The target, a bacterial antibiotic biosynthesis monooxygenase: MSSETPHISIKITMKAVSGKEEELSDLLSGAAKLVAATEPATLFWYATRIGTDTFTINDGFKDQSGVDAHFNGQVAAALKAKAGELVVGGWEHGVLPNVEQAAILSSI

The starting design, an 80-residue minibinder: SEEEERKDRERKELAEIFRDILETYAEDVEAGGKNGRGVKIEDLLAFMAFYYKDYPKFKGEVEEIAEEVRRRLRRFRARQ

Backbone model:
Amino acid sequence: MSSETPHISIKITMKAVSGKEEELSDLLSGAAKLVAATEPATLFWYATRIGTDTFTINDGFKDQSGVDAHFNGQVAAALKAKAGELVVGGWEHGVLPNVEQAAILSSI
Amino acid sequence: SEEEERKDRERKELAEIFRDILETYAEDVEAGGKNGRGVKIEDLLAFMAFYYKDYPKFKGEVEEIAEEVRRRLRRFRARQ
Repeated sequence: MSSETPHISIKITMKAVSGKEEELSDLLSGAAKLVAATEPATLFWYATRIGTDTFTINDGFKDQSGVDAHFNGQVAAALKAKAGELVVGGWEHGVLPNVEQAAILSSI
Repeated sequence: SEEEERKDRERKELAEIFRDILETYAEDVEAGGKNGRGVKIEDLLAFMAFYYKDYPKFKGEVEEIAEEVRRRLRRFRARQ
């Protein structure tokens, strides 16, 4: 964890295309290392799997500039390139509409 | 064909993205490695390998970029 305090969270919920669940799982499992290597403003990042085909990305930032850097960053661009194959609705209909930004009230 | 040209454009765009990722990693290593949080170049290459089946020539391109970065880092370490 960074020494900075996160104040904004982003949660994204995605449904894997039938038959692509393990590929999406593997891709998201590997993506954390890219974030760790390239995004110092992303204070935490983790992916989860719910049941068979539902996945989430959960991350935190100090302020809006970190959020903007993340969404305009190289990791997001790489994931966008795969979203059409792996996520029901692709980037525009299966990822972006499910982005939830929230203020973090407390963390440890 | 139009499909082949579209795939080639997508491959080139992804190669630029992956180059940017690997160069950012190199910059972090040169700055002391604190932002990388223990990430190794092999971790990044393993992620990039997920794209090889969709873009047949992509493996060669990624391997070339990776070797450029390895050479850059070897030169950096030799000057320390």

The site lies mainly along two helical stretches of the target. One contributes Leu27, Gly30, Ala31, Leu34 and Ala37, the other Gln74, Ala77, Ala78 and Leu79. This largely nonpolar surface is bordered by charged target residues, including Glu23, Lys33, Lys82 and Glu85. The binder meets it with its first two helices and the loop between them.

All structures here are predicted, and each verdict on binding is computed from the modelled interface rather than measured. Each mutant is made from and compared with the incumbent, the best design so far. Residues belong to the binder unless identified as the target's.

How does the starting design respond to I21S/D54Y, in helices 1 and 2?

Prediction: The pair is computed to be unfavorable. Ile21 originally rests against target Leu34 and Gln74, while Asp54 forms a salt bridge with target Lys82 and lies near the like charge of target Glu85. The mutant cannot be placed reliably on the target. Serine offers less nonpolar surface and tyrosine lacks the negative charge, so either could be responsible.

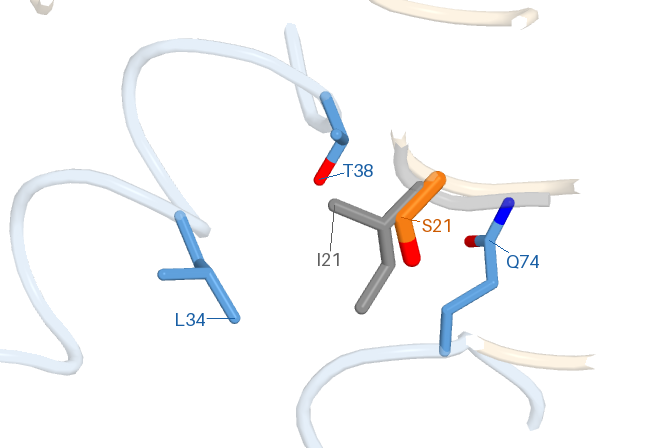
I21S overlaid on the incumbent's pose, with the old side chain gray, the new one orange, and target Leu34, Thr38 and Gln74 blue. Here and below, any dashes link polar atoms that lie close in one sampled model; the text goes by what most predictions agree on, which may be fewer bonds.

What does Y51M do in helix 2?

Prediction: This substitution is computed to be unfavorable. Methionine still touches target Leu27, Ala78 and Lys82, but tyrosine's hydrogen bond to the target Ala78 backbone gives way to one between the Met51 backbone and target Lys82. The binder shifts, and Asp20, Phe47 and Phe50 lose their respective contacts with target Gln74, Ala78 and Lys82. The rigid ring and its hydroxyl probably help set the pose.

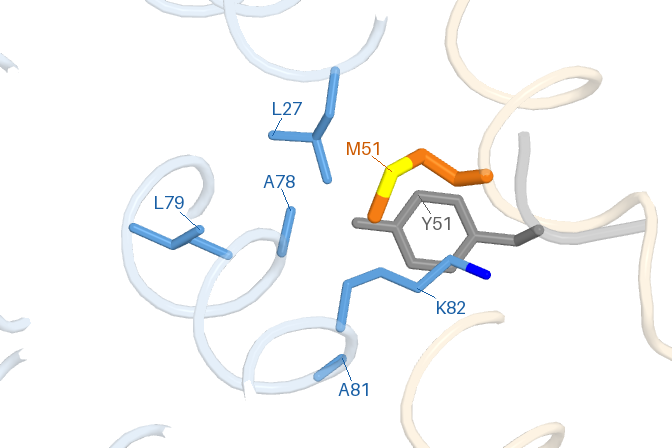
Y51M with target Leu27, Ala78, Leu79, Ala81 and Lys82.

How does F50L, one position earlier, compare?

Prediction: F50L is computed to be strongly favorable, and this mutant becomes the incumbent. Like phenylalanine, leucine lies against target Asp26 and Leu27 and hydrogen bonds through its backbone to target Lys82. The smaller side chain may fit more comfortably, but the unchanged contacts do not explain the gain.

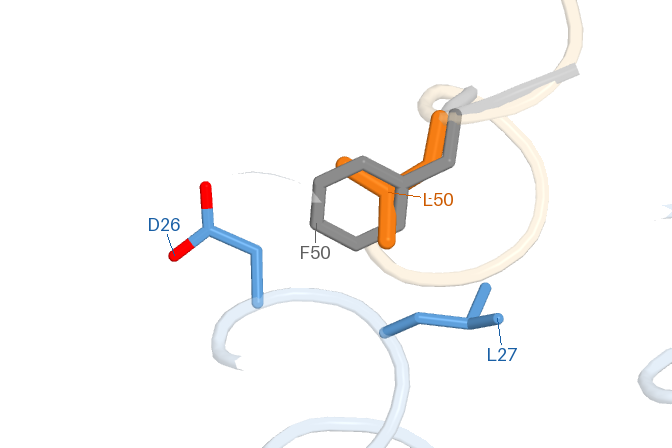
F50L beside target Asp26 and Leu27.

What follows from reversing a charge in helix 1 with D28R?

Prediction: The reversal is computed to be strongly unfavorable. Asp28 has no consistent contact with the target, yet with arginine in its place no dependable binding pose emerges. No lost contact accounts for this; the long side chain may be hard to accommodate in this particular design.

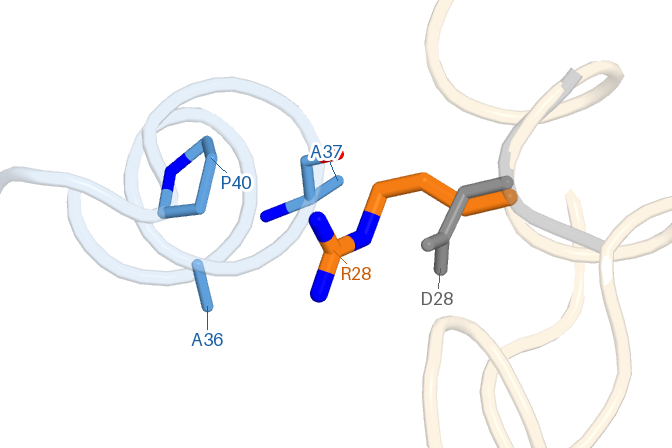
D28R overlaid on the incumbent's pose, near target Ala36, Ala37 and Pro40.

What is the effect of Y25D, also in helix 1?

Prediction: It is computed to be strongly unfavorable. Tyr25 only grazes target Ala37, but the aspartate mutant's position on the target is uncertain. The ring may support the binder's own fold, or a carboxylate may be poorly suited to the edge of this nonpolar surface.

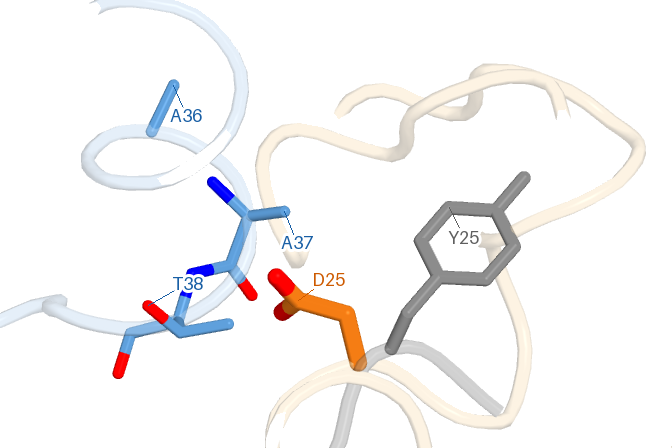
Y25D superimposed on the incumbent's pose, with target Ala36, Ala37 and Thr38.

How does the loop substitution K40S fare?

Prediction: The mutant is computed to be unfavorable. Neither lysine nor serine keeps steady contact with the target, so the interface offers no direct explanation. A change in the loop's shape or the binder's charge balance is possible.

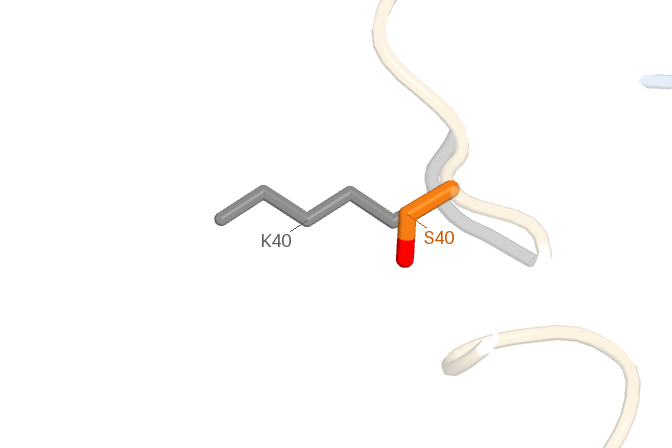
K40S, with no target residue close enough to be drawn.

What happens next door with V39N?

Prediction: This change is computed to be strongly unfavorable. Val39 nestles against target Lys33, Ala36 and Ala37, whereas the asparagine mutant has no well-defined pose. Alanine methyl groups and the hydrocarbon stem of lysine suit valine, and would probably give an amide little in return for the water it sheds.

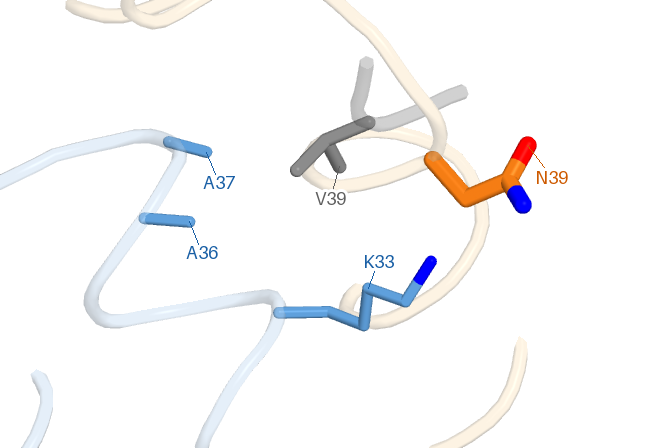
V39N overlaid on the incumbent's pose, beside target Lys33, Ala36 and Ala37.

What does F58L do in helix 3?

Prediction: F58L is computed to be favorable and joins F50L in the incumbent. Neither side chain at position 58 steadily touches the target. Elsewhere, Lys53 loses both a close approach to the like charge of target Lys82 and a salt bridge with target Glu85. These changes pull in opposite directions and leave the gain unexplained, though altered packing within the binder could contribute.

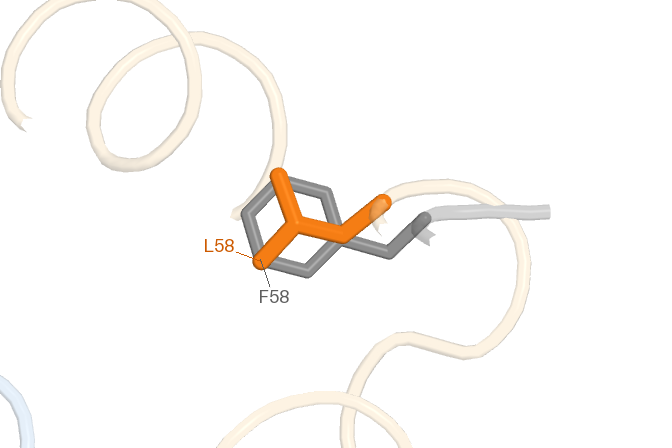
F58L, with no target residue near enough to appear.

How do two aromatic substitutions, T24F/V39Y, fare in helix 1 and the loop?

Prediction: Together they are computed to be strongly unfavorable. Phe24 keeps threonine's contact with target Thr38. Tyr39 touches target Lys33 and Ala36, where the incumbent's valine touches target Lys33 and Ala37. A large ring may not fit the space that valine fills, but the pair does not reveal which substitution is at fault.

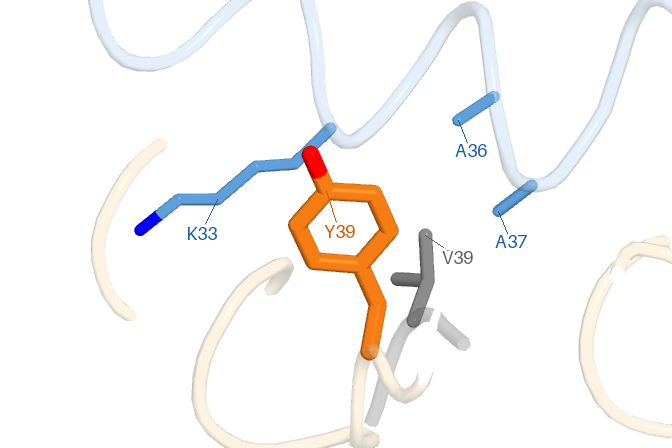
V39Y with target Lys33, Ala36 and Ala37.

What about T24R alone?

Prediction: It is computed to be about neutral, so the incumbent stands. Arginine preserves the contact with target Thr38 and adds a hydrogen bond to that residue's backbone. The cost of restraining and partly dehydrating a long, charged side chain may cancel the benefit.

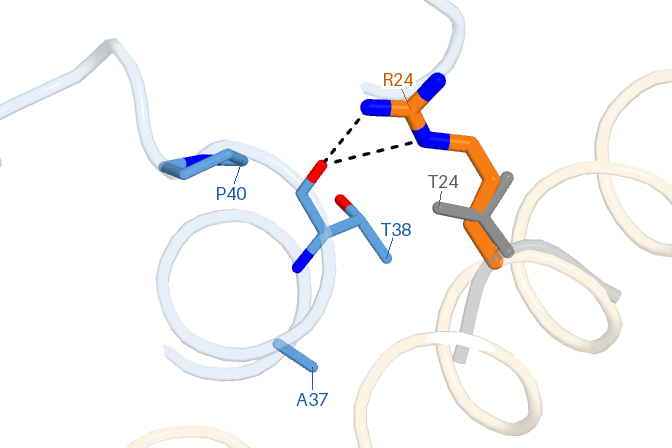
T24R near target Ala37, Thr38 and Pro40.

What comes of F18A in helix 1?

Prediction: The substitution is computed to be strongly unfavorable. Phe18 merely brushes target Ala78, and alanine makes no lasting contact. So slight a contact hardly explains so large a loss, which suggests that the ring helps pack the binder's own helices together.

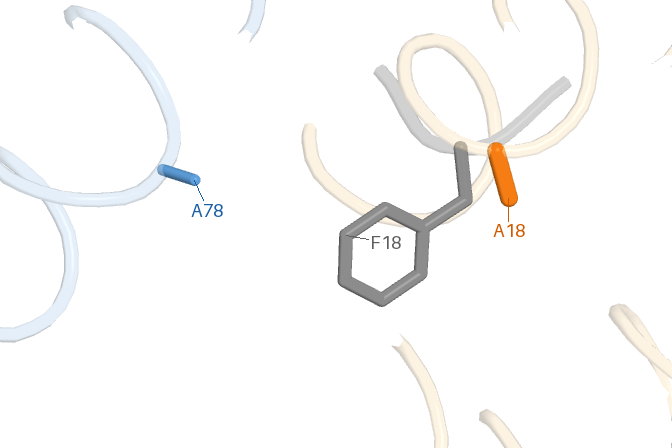
F18A beside target Ala78.

How does T24I compare with the incumbent?

Prediction: The computed result is essentially unchanged, and threonine stays. Isoleucine shares threonine's branched shape and rests on target Thr38 just as threonine does. The hydroxyl therefore appears dispensable in this design.

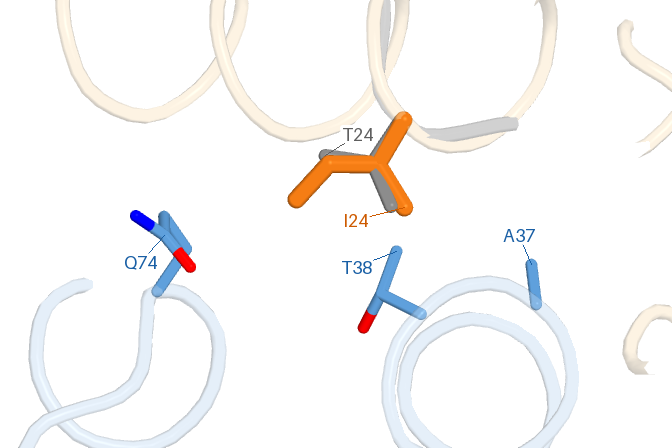
T24I with target Ala37, Thr38 and Gln74.

What is the effect of F47H in helix 2?

Prediction: F47H is computed to be unfavorable. Phe47 spans both target helices, touching Leu27, Gly30, Ala31 and Leu34 on one and Ala78 on the other. Histidine keeps the first group but loses target Ala78. Its polar ring may be buried without a suitable hydrogen-bond partner, although the contacts alone do not establish the cause.

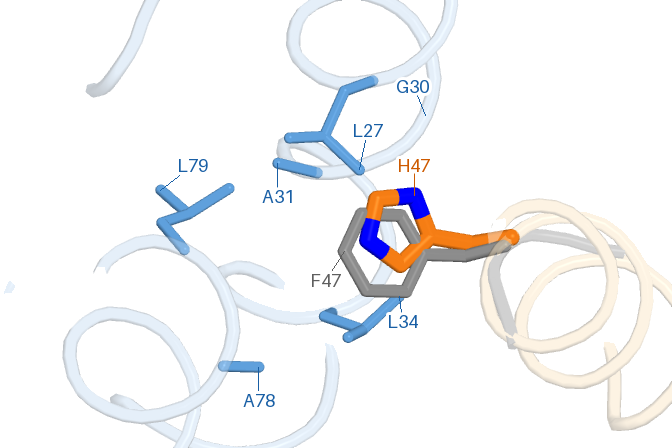
F47H among target Leu27, Gly30, Ala31, Leu34, Ala78 and Leu79.

What happens with D28R/G36P, in helix 1 and the loop?

Prediction: The combination is computed to be favorable, and both substitutions enter the incumbent. Where Asp28 has no stable contact, Arg28 hydrogen bonds to the backbone of target Ala36 and Ala37 and lies along target Ala37, Thr38 and Pro40. Pro36 settles onto target Ala37, whereas glycine only skims target Ala36 and Ala37. Tyr25 also gains packing against target Ala37, and Phe47 against target Leu79.

Since D28R alone is computed to be strongly unfavorable, proline may stiffen the loop in a shape that lets arginine reach the target's backbone carbonyls. However, G36P is not tested alone, and this incumbent also carries F58L, so the credit cannot be assigned to one substitution.

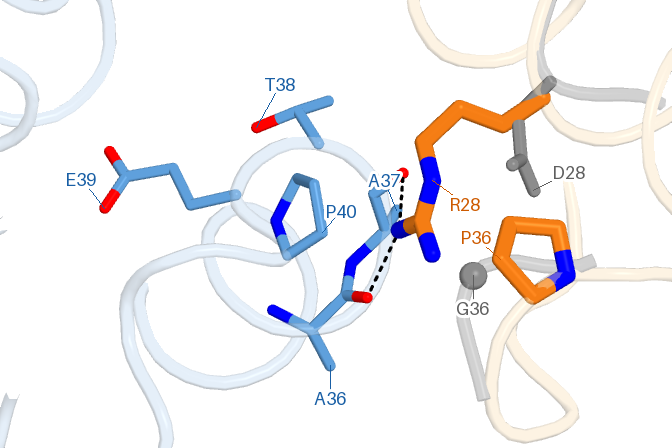
D28R/G36P with target Ala36, Ala37, Thr38, Glu39 and Pro40.

How does this incumbent respond to F47Y?

Prediction: The change is computed to be roughly neutral and is not kept. Tyrosine retains the contacts with target Leu27, Gly30, Ala31 and Leu34 but gives up target Ala78 and Leu79. Meanwhile Leu44 gains contact with target Ala37, which may offset the loss.

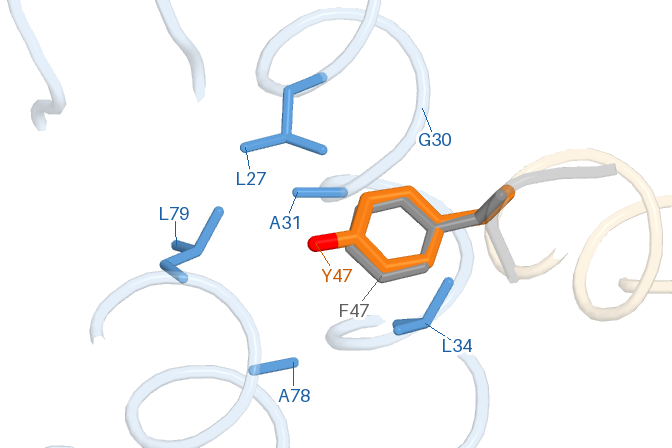
F47Y among target Leu27, Gly30, Ala31, Leu34, Ala78 and Leu79.

What does R37K do in the loop?

Prediction: It is computed to make little difference, and arginine remains. Lysine still leans on target Ala36 but lacks arginine's hydrogen bond to the target Thr42 backbone. That bond seems to add little when a long, positive side chain preserves the packing.

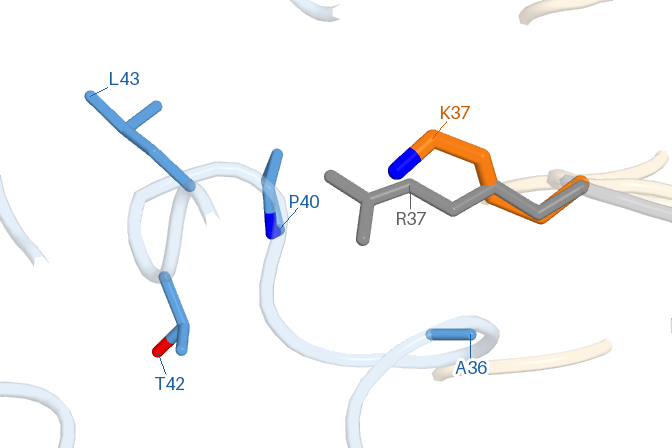
R37K near target Ala36, Pro40, Thr42 and Leu43.

Back in helix 2, how does F47Q fare?

Prediction: This mutant is computed to be about level with the incumbent, which keeps Phe47. Glutamine packs against only target Gly30 and Leu34, but it hydrogen bonds to the target Leu27 backbone, and Leu44 again reaches target Ala37. These gains may make up for the missing ring. Histidine, tyrosine and glutamine all lose target Ala78, so that loss alone is unlikely to explain histidine's poorer result, which also comes from an earlier incumbent.

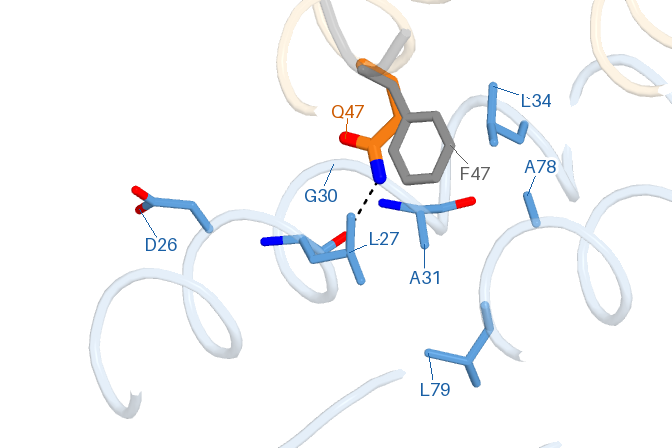
F47Q with target Asp26, Leu27, Gly30, Ala31, Leu34, Ala78 and Leu79.

What follows from L44M, one helical turn away?

Prediction: The computed effect is neutral, and leucine is retained. Both side chains sit against target Leu34, and in the mutant Ile21 also touches target Val75. A nonpolar residue of similar size apparently does the same job.

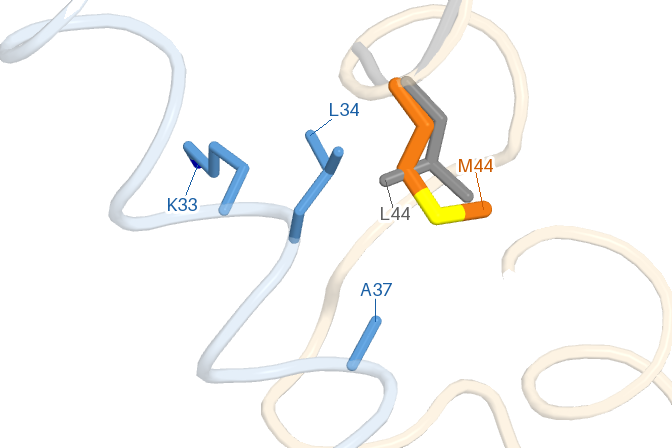
L44M beside target Lys33, Leu34 and Ala37.

How does F18K/D20E in helix 1 compare?

Prediction: The pair is computed to be strongly unfavorable. In the incumbent, Phe18 lightly touches target Ala78 and Asp20 rests against target Gln74; the mutant yields no trustworthy pose. Given F18A, replacing the ring with a charged side chain is the likelier cause, but a contribution from D20E cannot be excluded.

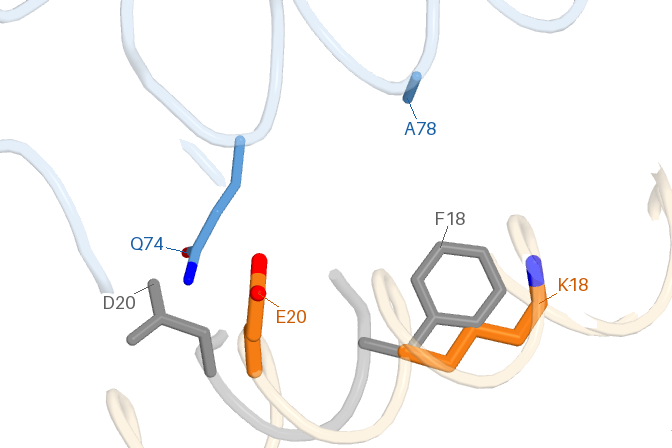
F18K/D20E overlaid on the incumbent's pose, with target Gln74 and Ala78.

The best design overall carries D28R/G36P/F50L/F58L and is computed to be far more favorable than the start.

Its sequence: SEEEERKDRERKELAEIFRDILETYAERVEAGGKNPRGVKIEDLLAFMALYYKDYPKLKGEVEEIAEEVRRRLRRFRARQ

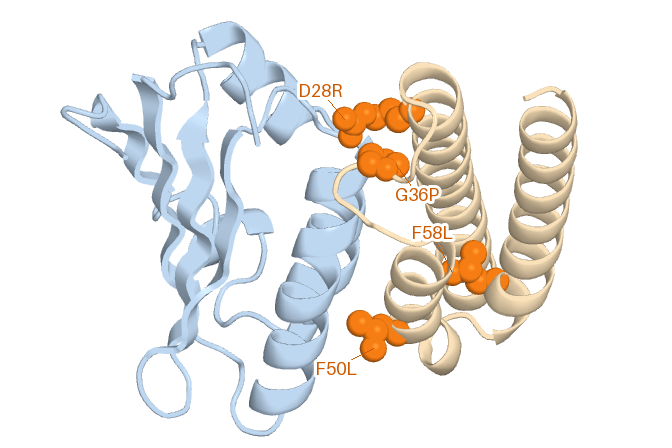
The whole final complex, with the target pale blue, the binder pale orange and the side chains of D28R/G36P/F50L/F58L as orange spheres.

Against this target, the predictions favor a binder that covers the two helices with well-fitted nonpolar side chains. Ile21 and Leu44 meet target Leu34, with methionine also acceptable at 44, while Ile17 and Asp20 lie against target Gln74. Phe47 sits over the small target residues Gly30 and Ala31, where tyrosine or a hydrogen-bonding glutamine does about as well. Near target Leu27, leucine is much preferred to phenylalanine at position 50, and position 51 favors a tyrosine that both packs and bonds to the target Ala78 backbone. At the rim, Asp54 pairs with target Lys82.

Around target Ala36 and Ala37, the predictions favor a compact, nonpolar Val39 and Arg28 accompanied by Pro36. Position 24 accepts threonine, isoleucine or arginine, and position 37 arginine or lysine. Residues with little or no target contact matter too: the models favor keeping the rings of Phe18 and Tyr25, retaining Lys40 and placing leucine at 58.

The predictions argue against removing the rings at 18, 25 or 51, placing asparagine at 39 or histidine at 47, and introducing Arg28 by itself. They also disfavor I21S/D54Y and T24F/V39Y, although the share of each substitution in those pairs remains unresolved.